# Reshaping an antibody Fv against a Chitinophagaceae response regulator

The binder covers a surface built from two helices of the target and the loops that follow them. One loop is rich in acidic side chains, while aliphatic and aromatic residues lie within and around it. The target is a response regulator transcription factor from Chitinophagaceae, possibly a single domain of the full protein.

Target sequence: MKKVMIIEDDEAILDALSIIFTRAGYETSGFINGNFLLEGEFDIPDLFVIDKLLLGVDGLDICKYLKGLPATQHLPIIILSATPYLQEQVKRAGADGYLEKPFSNNNLLQLAEDLLNGTNRPLH

Starting Fv: VH: EVKLEESGGGLVQPGRSMKLSCVASGFKFEFNRLNWVRQSPEKGLEWIAQIKSRFLGEETYYSDSVKGRFTISRDDSKSSVYLQMKNLRSEDMGIYYCTWAALLEANWGQGTSVTVSS VL: DVVMTQTPLSLPVSLGDQASISCRSSQSLLKKDSRSLLHWYLQKPGQSPKLLIHRASKRLSGVPDRFSGSGSGTDFTLKISRVEAEDLGVYFCSQYLGGQQTFGGGTKLELK

Modelled complex:
Amino acid sequence: MKKVMIIEDDEAILDALSIIFTRAGYETSGFINGNFLLEGEFDIPDLFVIDKLLLGVDGLDICKYLKGLPATQHLPIIILSATPYLQEQVKRAGADGYLEKPFSNNNLLQLAEDLLNGTNRPLH
Amino acid sequence: EVKLEESGGGLVQPGRSMKLSCVASGFKFEFNRLNWVRQSPEKGLEWIAQIKSRFLGEETYYSDSVKGRFTISRDDSKSSVYLQMKNLRSEDMGIYYCTWAALLEANWGQGTSVTVSS
Amino acid sequence: DVVMTQTPLSLPVSLGDQASISCRSSQSLLKKDSRSLLHWYLQKPGQSPKLLIHRASKRLSGVPDRFSGSGSGTDFTLKISRVEAEDLGVYFCSQYLGGQQTFGGGTKLELK
């Protein structure tokens, strides 16, 4: 069973994302901020789903941090954003996927499946 | 390759001050917390101080044995962490290591020797 | 403060022997996933400590499989199935609970 870590400061959205992935067969862990990741001790998931705009450490900075660690640098990271046209910033941070809000559950789950099955391509 | 290199140790008289430096490479220094750990025959390995990344406010933490006397600081532009030691005592003598640990990474420098003697 | 207690302080062996080193913490190191925040280091003469075992039982890349870590909560063991000359040195256990690191007093693995 694949593990997904979800970081989203809106608890209702976090709950919804957790349900989406749990119903799709993932083991999920949800957090309202990512500050603890920079402490360097956490349970490593198979996939990260991170909102760009967070209380505390920004989602793109979390992405840069994770891509700079040997244990997590090859793991897929999906950035979610309500702000349009962030593709280039997300790519420069090293993210593997990017979805603008609102998005369909199917698009999120398909992106996650593609990244986990070895179609891990750089963003354009 | 991760590399940590300490400097600034040597002989110092009790009650005096000394500043240690550590230069790091091979990881994204600015995102990571850094530590000082010392080793002495009497107490073995002893964690001394930690400084958080700038993204977590560069908060500092100290062991009780050095609180109020030692100050850890960082300069991300130089990929460097420092330990300012004031009012040194004989029990502060030892080898001081700069360390970085995150997940499966645990890297120590070669250490710099501090001798406190009259 | 979490106090780490190692036994024995000295462990004389012959090459090829099995070695066993114990570490006890003053409070549980157990995390939510049933893994403990306990690490094992080896310090060879003239060198700084090097990490061998992460979270009680996970060997780092390049660490021989003759090393095995076990235990959970407060009681932990490092075993070496067949001691080789390069295994000699001082072993330390360490914990990271609460972000502050503390160390055991060390176990010197040495030839009889």

All structures here are predicted, and the effect of each replacement is inferred from computation rather than measured. Numbering is sequential along each chain. Binder residues carry the label VH or VL, and unlabelled residues belong to the target.

## The acidic loop and its flanks

Round 1 makes VH R33K in CDR-H1, where the arginine lies against target Glu39, forming a salt bridge to its side chain and a hydrogen bond to its backbone. Predicted affinity is essentially unchanged, and the starting design remains the running best. Lysine reproduces these interactions, so either cation seems able to serve Glu39. Nearby, VH Leu103 picks up contact with Glu41.

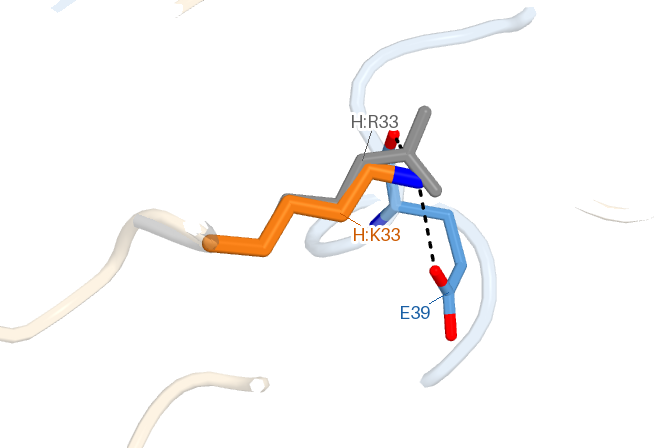
VH R33K beside target Glu39, with the old side chain in gray, the new one in orange and the target in blue. The close-ups each come from a single predicted structure, whose polar contacts are dashed; some don't hold up in repeat predictions, and the text doesn't count them.

Round 2 tries VH N32E/L103A. VH Asn32 only grazes Tyr65 and Leu69, whereas VH Leu103, in CDR-H3, rests against Phe42, Ile44 and Ala71 and shares a backbone hydrogen bond with Gly40. The result is a large predicted loss, and the pair is dropped. The complex cannot be modelled with confidence. Removing hydrophobic bulk and adding a carboxylate near an acidic surface are both plausible causes.

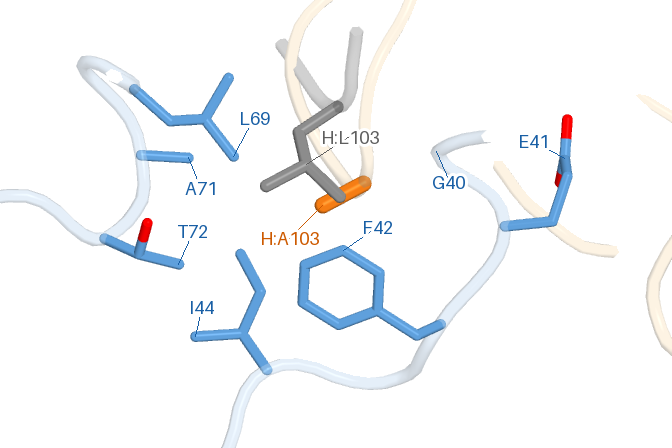
VH L103A among target residues including Gly40, Phe42, Ile44 and Ala71.

In round 3, VH L56Q replaces a CDR-H2 leucine that leans on the helical residues Asn35 and Leu38. Predicted affinity falls sharply. Glutamine still meets Leu38 and hydrogen bonds to Glu39, but it gives up Asn35, and VH Lys52 stops packing against Glu39. The new polar bond apparently cannot repay the lost nonpolar fit.

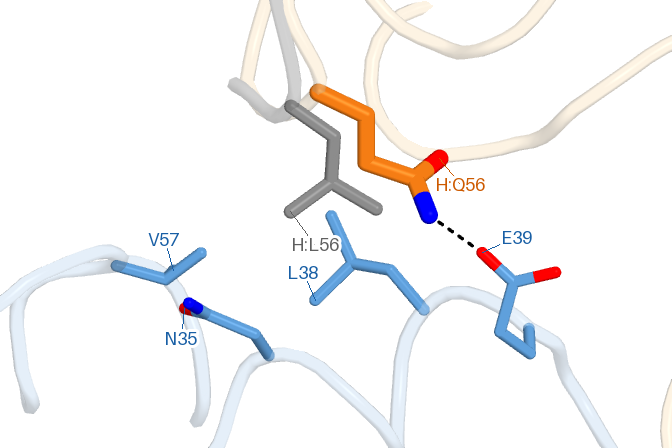
VH L56Q with target Asn35, Leu38, Glu39 and Val57.

Round 4 combines VH K28L/VL D33N. The lysine touches Gly68, and the aspartate sits against Asp43, bringing like charges together. This gives a predicted gain and becomes the running best. Leucine keeps the Gly68 contact, while the neutral asparagine only brushes Asp43. Relief of charge repulsion is a likely contributor, although neither replacement is tested alone.

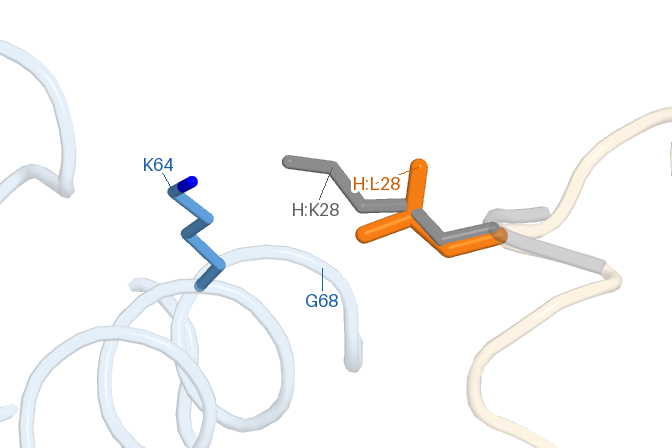
VH K28L near target Lys64 and Gly68.

## CDR-H2 and the helical faces

Round 5 introduces VH F55W, where phenylalanine lies across Leu38, Val57 and Asp61. Predicted affinity falls, so phenylalanine stays. Tryptophan holds the same neighbours and adds a hydrogen bond to Asp61, which leaves the loss unexplained by contacts. The larger ring may simply fit less comfortably.

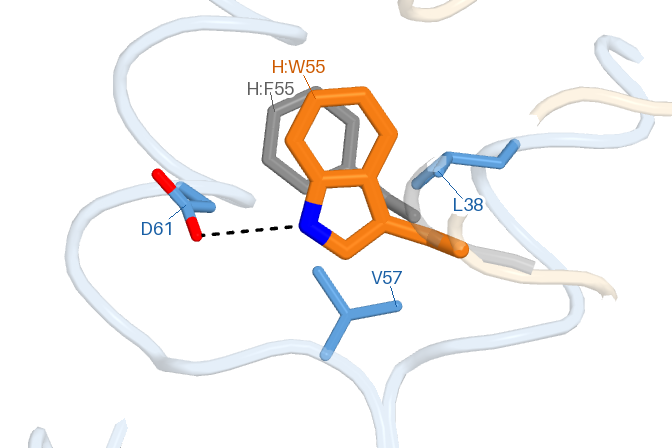
VH F55W against target Leu38, Val57 and Asp61.

Round 6 applies VH L56Q/E105Y, changing the leucine on Asn35 and Leu38 and a CDR-H3 glutamate on Pro70. A large predicted loss follows. Glutamine again trades Asn35 for a hydrogen bond to Glu39, and tyrosine covers Pro70 and Ala71. VH Lys52 loses its packing with Glu39, and VL Arg55 its salt bridge to Glu41. Given round 3, glutamine could account for the loss, leaving the tyrosine's effect unknown.

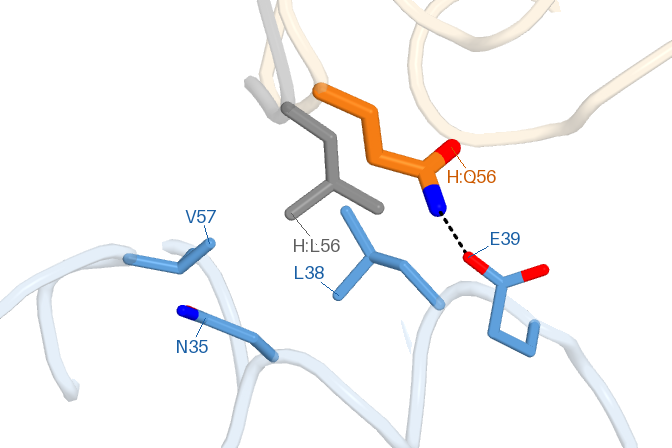
VH L56Q alongside target Asn35, Leu38, Glu39 and Val57.

Round 7 places an aromatic ring at the same Asn35 and Leu38 contact with VH L56Y. Predicted affinity falls steeply, and the leucine is retained. No reliable binding arrangement emerges. Taken with the glutamine result, this suggests a site suited to a nonpolar side chain of moderate size.

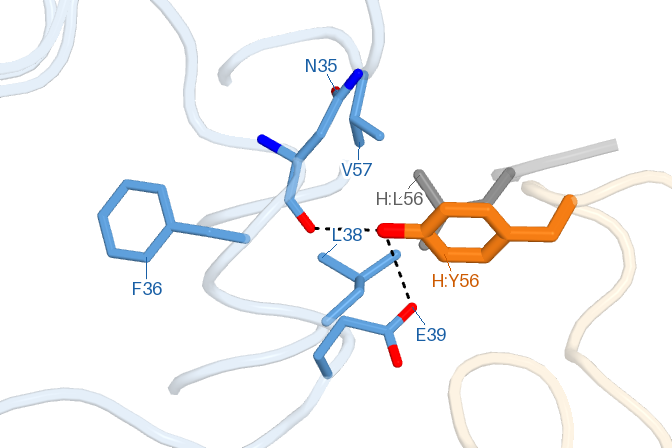
VH L56Y with target residues including Asn35, Phe36 and Leu38.

## The Tyr65 helix and the Phe42 patch

Round 8 pairs VH F31Y/VL R55I. The phenylalanine sits on Asp61, Lys64 and Tyr65, and the arginine forms salt bridges with Glu41 and Asp43. Predicted affinity holds about level, and neither replacement is kept. Tyrosine preserves the packing and hydrogen bonds to Asp61. Isoleucine makes no lasting contact, while VL Asn33 gains a hydrogen bond to Asp43. The new bonds may offset the lost bridges, or both replacements may matter little.

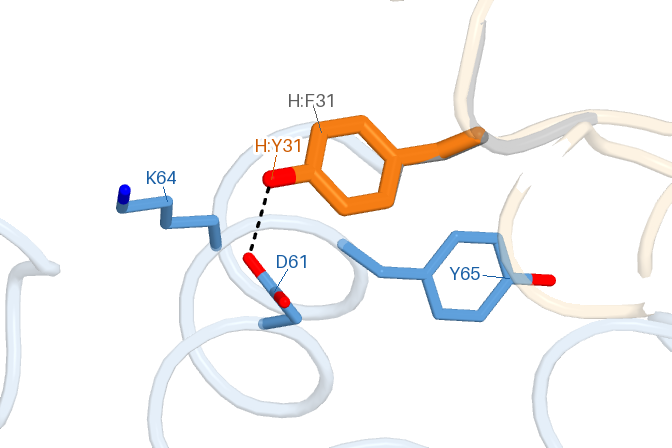
VH F31Y over target Asp61, Lys64 and Tyr65.

Round 9 tests VH L103M/VL H39N. The leucine occupies the patch of Phe42, Ile44 and Ala71, and the histidine just reaches Glu41. The pair brings a predicted loss. Methionine keeps the patch and the backbone bond to Gly40 and spreads onto Gly40 and Glu41, while asparagine has no stable target contact. VL Arg35 gains a salt bridge to Glu41, but VH Trp100 leaves Leu69. A longer, more flexible side chain may disturb neighbouring packing, though the VL replacement could equally be responsible.

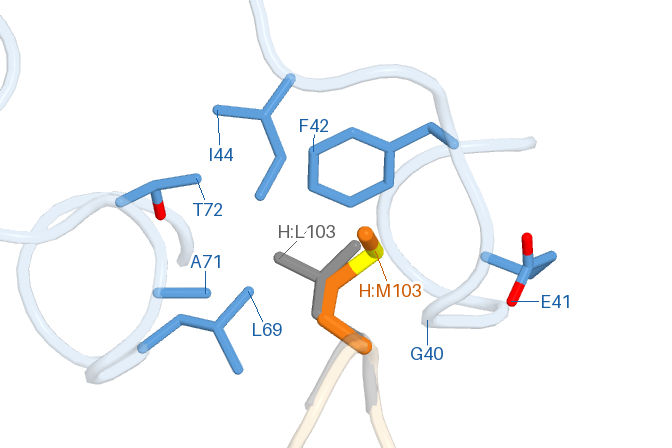
VH L103M among target residues including Gly40, Glu41, Phe42, Ile44 and Ala71.

Round 10 enlarges adjacent CDR-H3 residues with VH A102I/L103Y. The alanine lightly touches Gly40, Tyr65 and Leu69, next to the leucine on the Phe42 patch. The predicted loss is large. With no trustworthy placement of the Fv, crowding at the loop tip is only an inference, and it cannot be assigned to either residue.

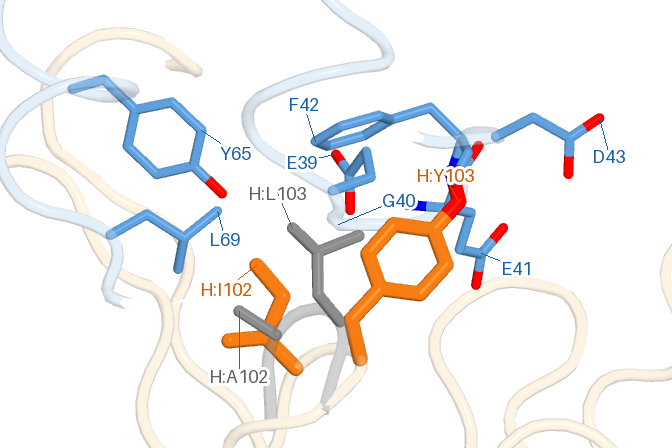
VH A102I/L103Y with target residues including Gly40, Phe42, Tyr65 and Leu69.

## Glu39 and the loop around Pro70

Round 11 makes VH R33K on the running best, which now carries VH K28L/VL D33N. The arginine still engages both the side chain and backbone of Glu39. Predicted affinity rises, and lysine joins the running best. It makes the same interactions as arginine, so the contacts do not explain the gain. Since round 1 shows no clear change, the benefit may depend on the surrounding sequence.

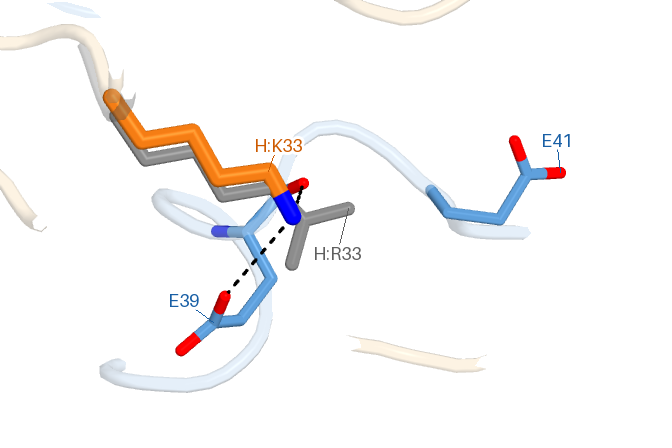
VH R33K beside target Glu39 and Glu41.

In round 12, VH L28F/A102V changes the leucine on Gly68 and the alanine that skims Gly40, Tyr65 and Leu69. Predicted affinity falls. Phenylalanine maintains the Gly68 contact, and valine presses against Gly40 and Leu69, while VH Trp100 loses Leu69. The branched valine may push its neighbour away, although a cost from phenylalanine cannot be excluded.

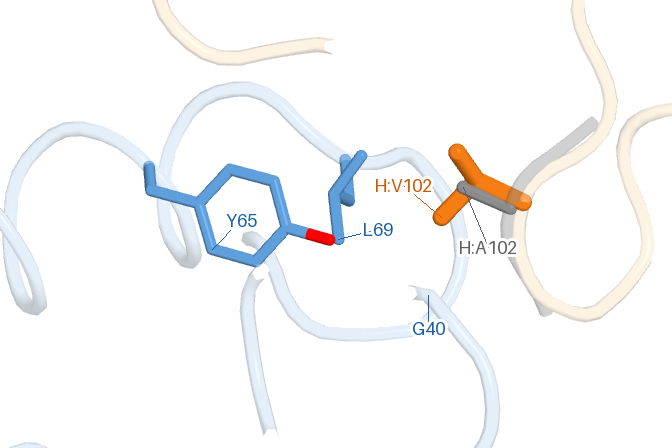
VH A102V with target Gly40, Tyr65 and Leu69.

Round 13 swaps the glutamate resting on Pro70 through VH E105I. The outcome is a predicted loss. Isoleucine also touches Pro70, and VH Leu103 adds contact with Glu41, so the contacts offer no clear cause. Perhaps a beta-branched, nonpolar residue suits this part of CDR-H3 less well.

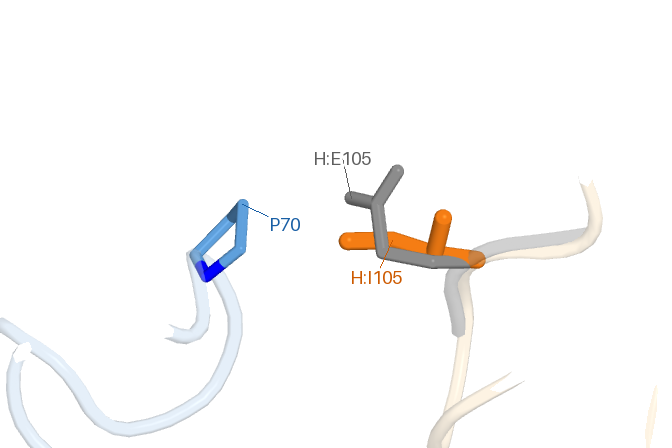
VH E105I next to target Pro70.

Round 14 makes VH A102F alone, at the alanine's light contact with Gly40, Tyr65 and Leu69. Predicted affinity falls far below that of the running best. The ring engages those residues along with Phe42, Ala71 and Thr72. Its broad reach probably reflects a side chain too big for the space, consistent with the losses in the rounds containing valine and isoleucine here.

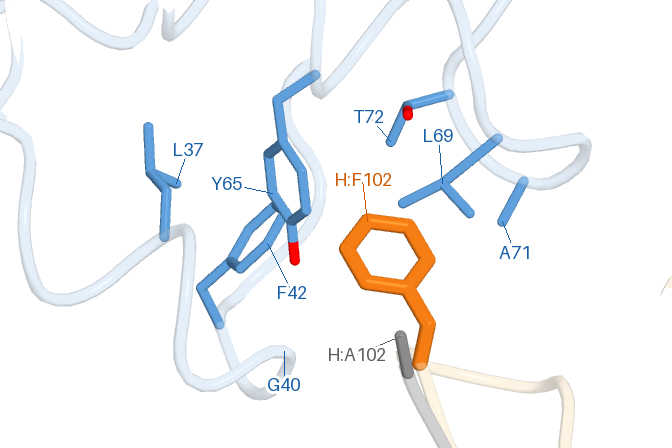
VH A102F amid target residues including Gly40, Phe42, Tyr65, Leu69, Ala71 and Thr72.

## Around Leu69, Leu38 and Glu41

Round 15 brings in VH N32H/G57N. The asparagine makes only glancing contact with Tyr65 and Leu69, and the glycine has no persistent target partner. A predicted gain makes this the running best. Histidine settles against Tyr65 and Leu69, while VH Asn57 stays off the target. VH Ala102 now packs against Leu69, VL Arg35 forms a salt bridge with Asp43, and VL Tyr96 meets Glu41. The imidazole ring plausibly fills space that asparagine leaves open, but VH Asn57 could also help by shaping CDR-H2.

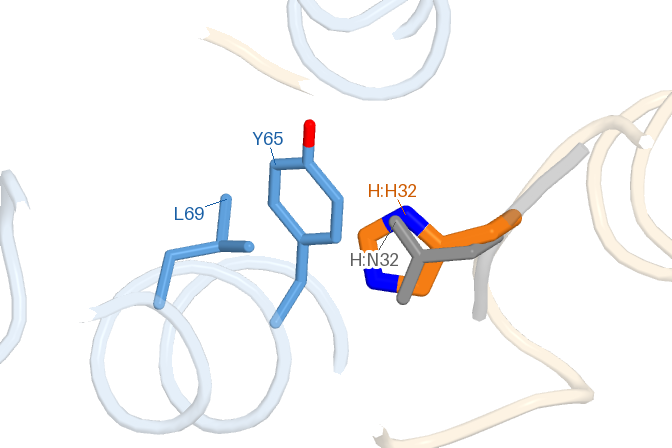
VH N32H against target Tyr65 and Leu69.

Round 16 tries VH F55Y/VL Y96T. The phenylalanine contacts Leu38 and Asp61, and the CDR-L3 tyrosine lies against Glu41 and hydrogen bonds to it. There is no appreciable predicted change, so the running best stands. VH Tyr55 keeps the ring's contacts, VL Thr96 lets go of Glu41, and VL Arg35 no longer sits near the like-charged Lys3. Reduced repulsion may balance the lost bond.

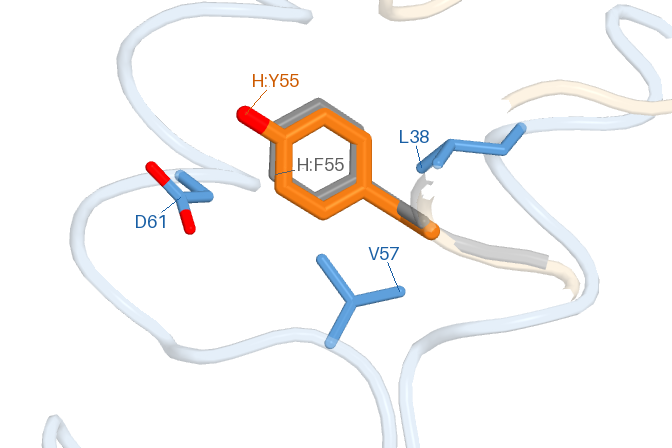
VH F55Y with target Leu38, Val57 and Asp61.

## The whole interface

The overall best design comes from round 15 and carries VH K28L/N32H/R33K/G57N with VL D33N. It represents a large predicted gain over the start, and its interface is modelled with confidence.

Final Fv: VH: EVKLEESGGGLVQPGRSMKLSCVASGFLFEFHKLNWVRQSPEKGLEWIAQIKSRFLNEETYYSDSVKGRFTISRDDSKSSVYLQMKNLRSEDMGIYYCTWAALLEANWGQGTSVTVSS VL: DVVMTQTPLSLPVSLGDQASISCRSSQSLLKKNSRSLLHWYLQKPGQSPKLLIHRASKRLSGVPDRFSGSGSGTDFTLKISRVEAEDLGVYFCSQYLGGQQTFGGGTKLELK

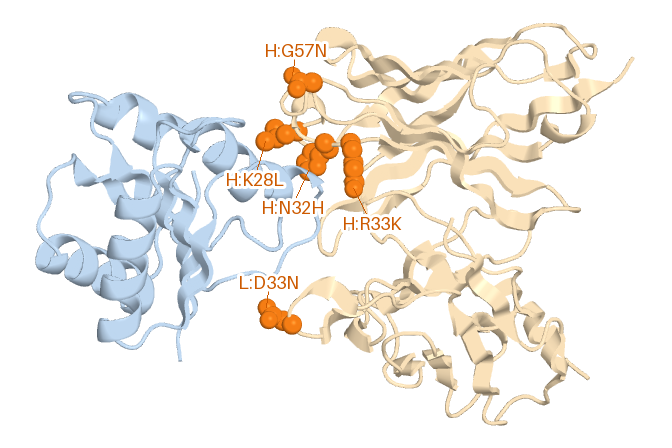
The final complex, with the target in pale blue, the binder in pale orange and the side chains that differ from the start as orange spheres.

The predictions favor closely fitted nonpolar contacts from VH. They prefer leucine at VH 56, against Asn35 and Leu38, over glutamine or tyrosine, and a small alanine at VH 102 beside Leu69. VH Leu103 covers Phe42, Ile44 and Ala71, and every design replacing it shows a predicted loss, though always alongside another replacement. Rings at VH 31, 32, 55 and 100 cover the helical faces and Leu69. Tyrosine appears tolerated at VH 31 and 55 in the pairs tried, whereas tryptophan at VH 55 is disfavored. On Pro70, glutamate at VH 105 is preferred to isoleucine.

Along the acidic loop, the predictions favor positive or neutral partners: lysines at VH 33 and 52 for Glu39, and a design with asparagine instead of aspartate at VL 33, near Asp43. VL Arg55 and VL Tyr96 also engage this loop but appear replaceable in the combinations tested. The modelled results argue against placing acids near this loop, adding bulk at the tip of CDR-H3, or trading a well-fitted hydrophobic side chain for an extra hydrogen bond.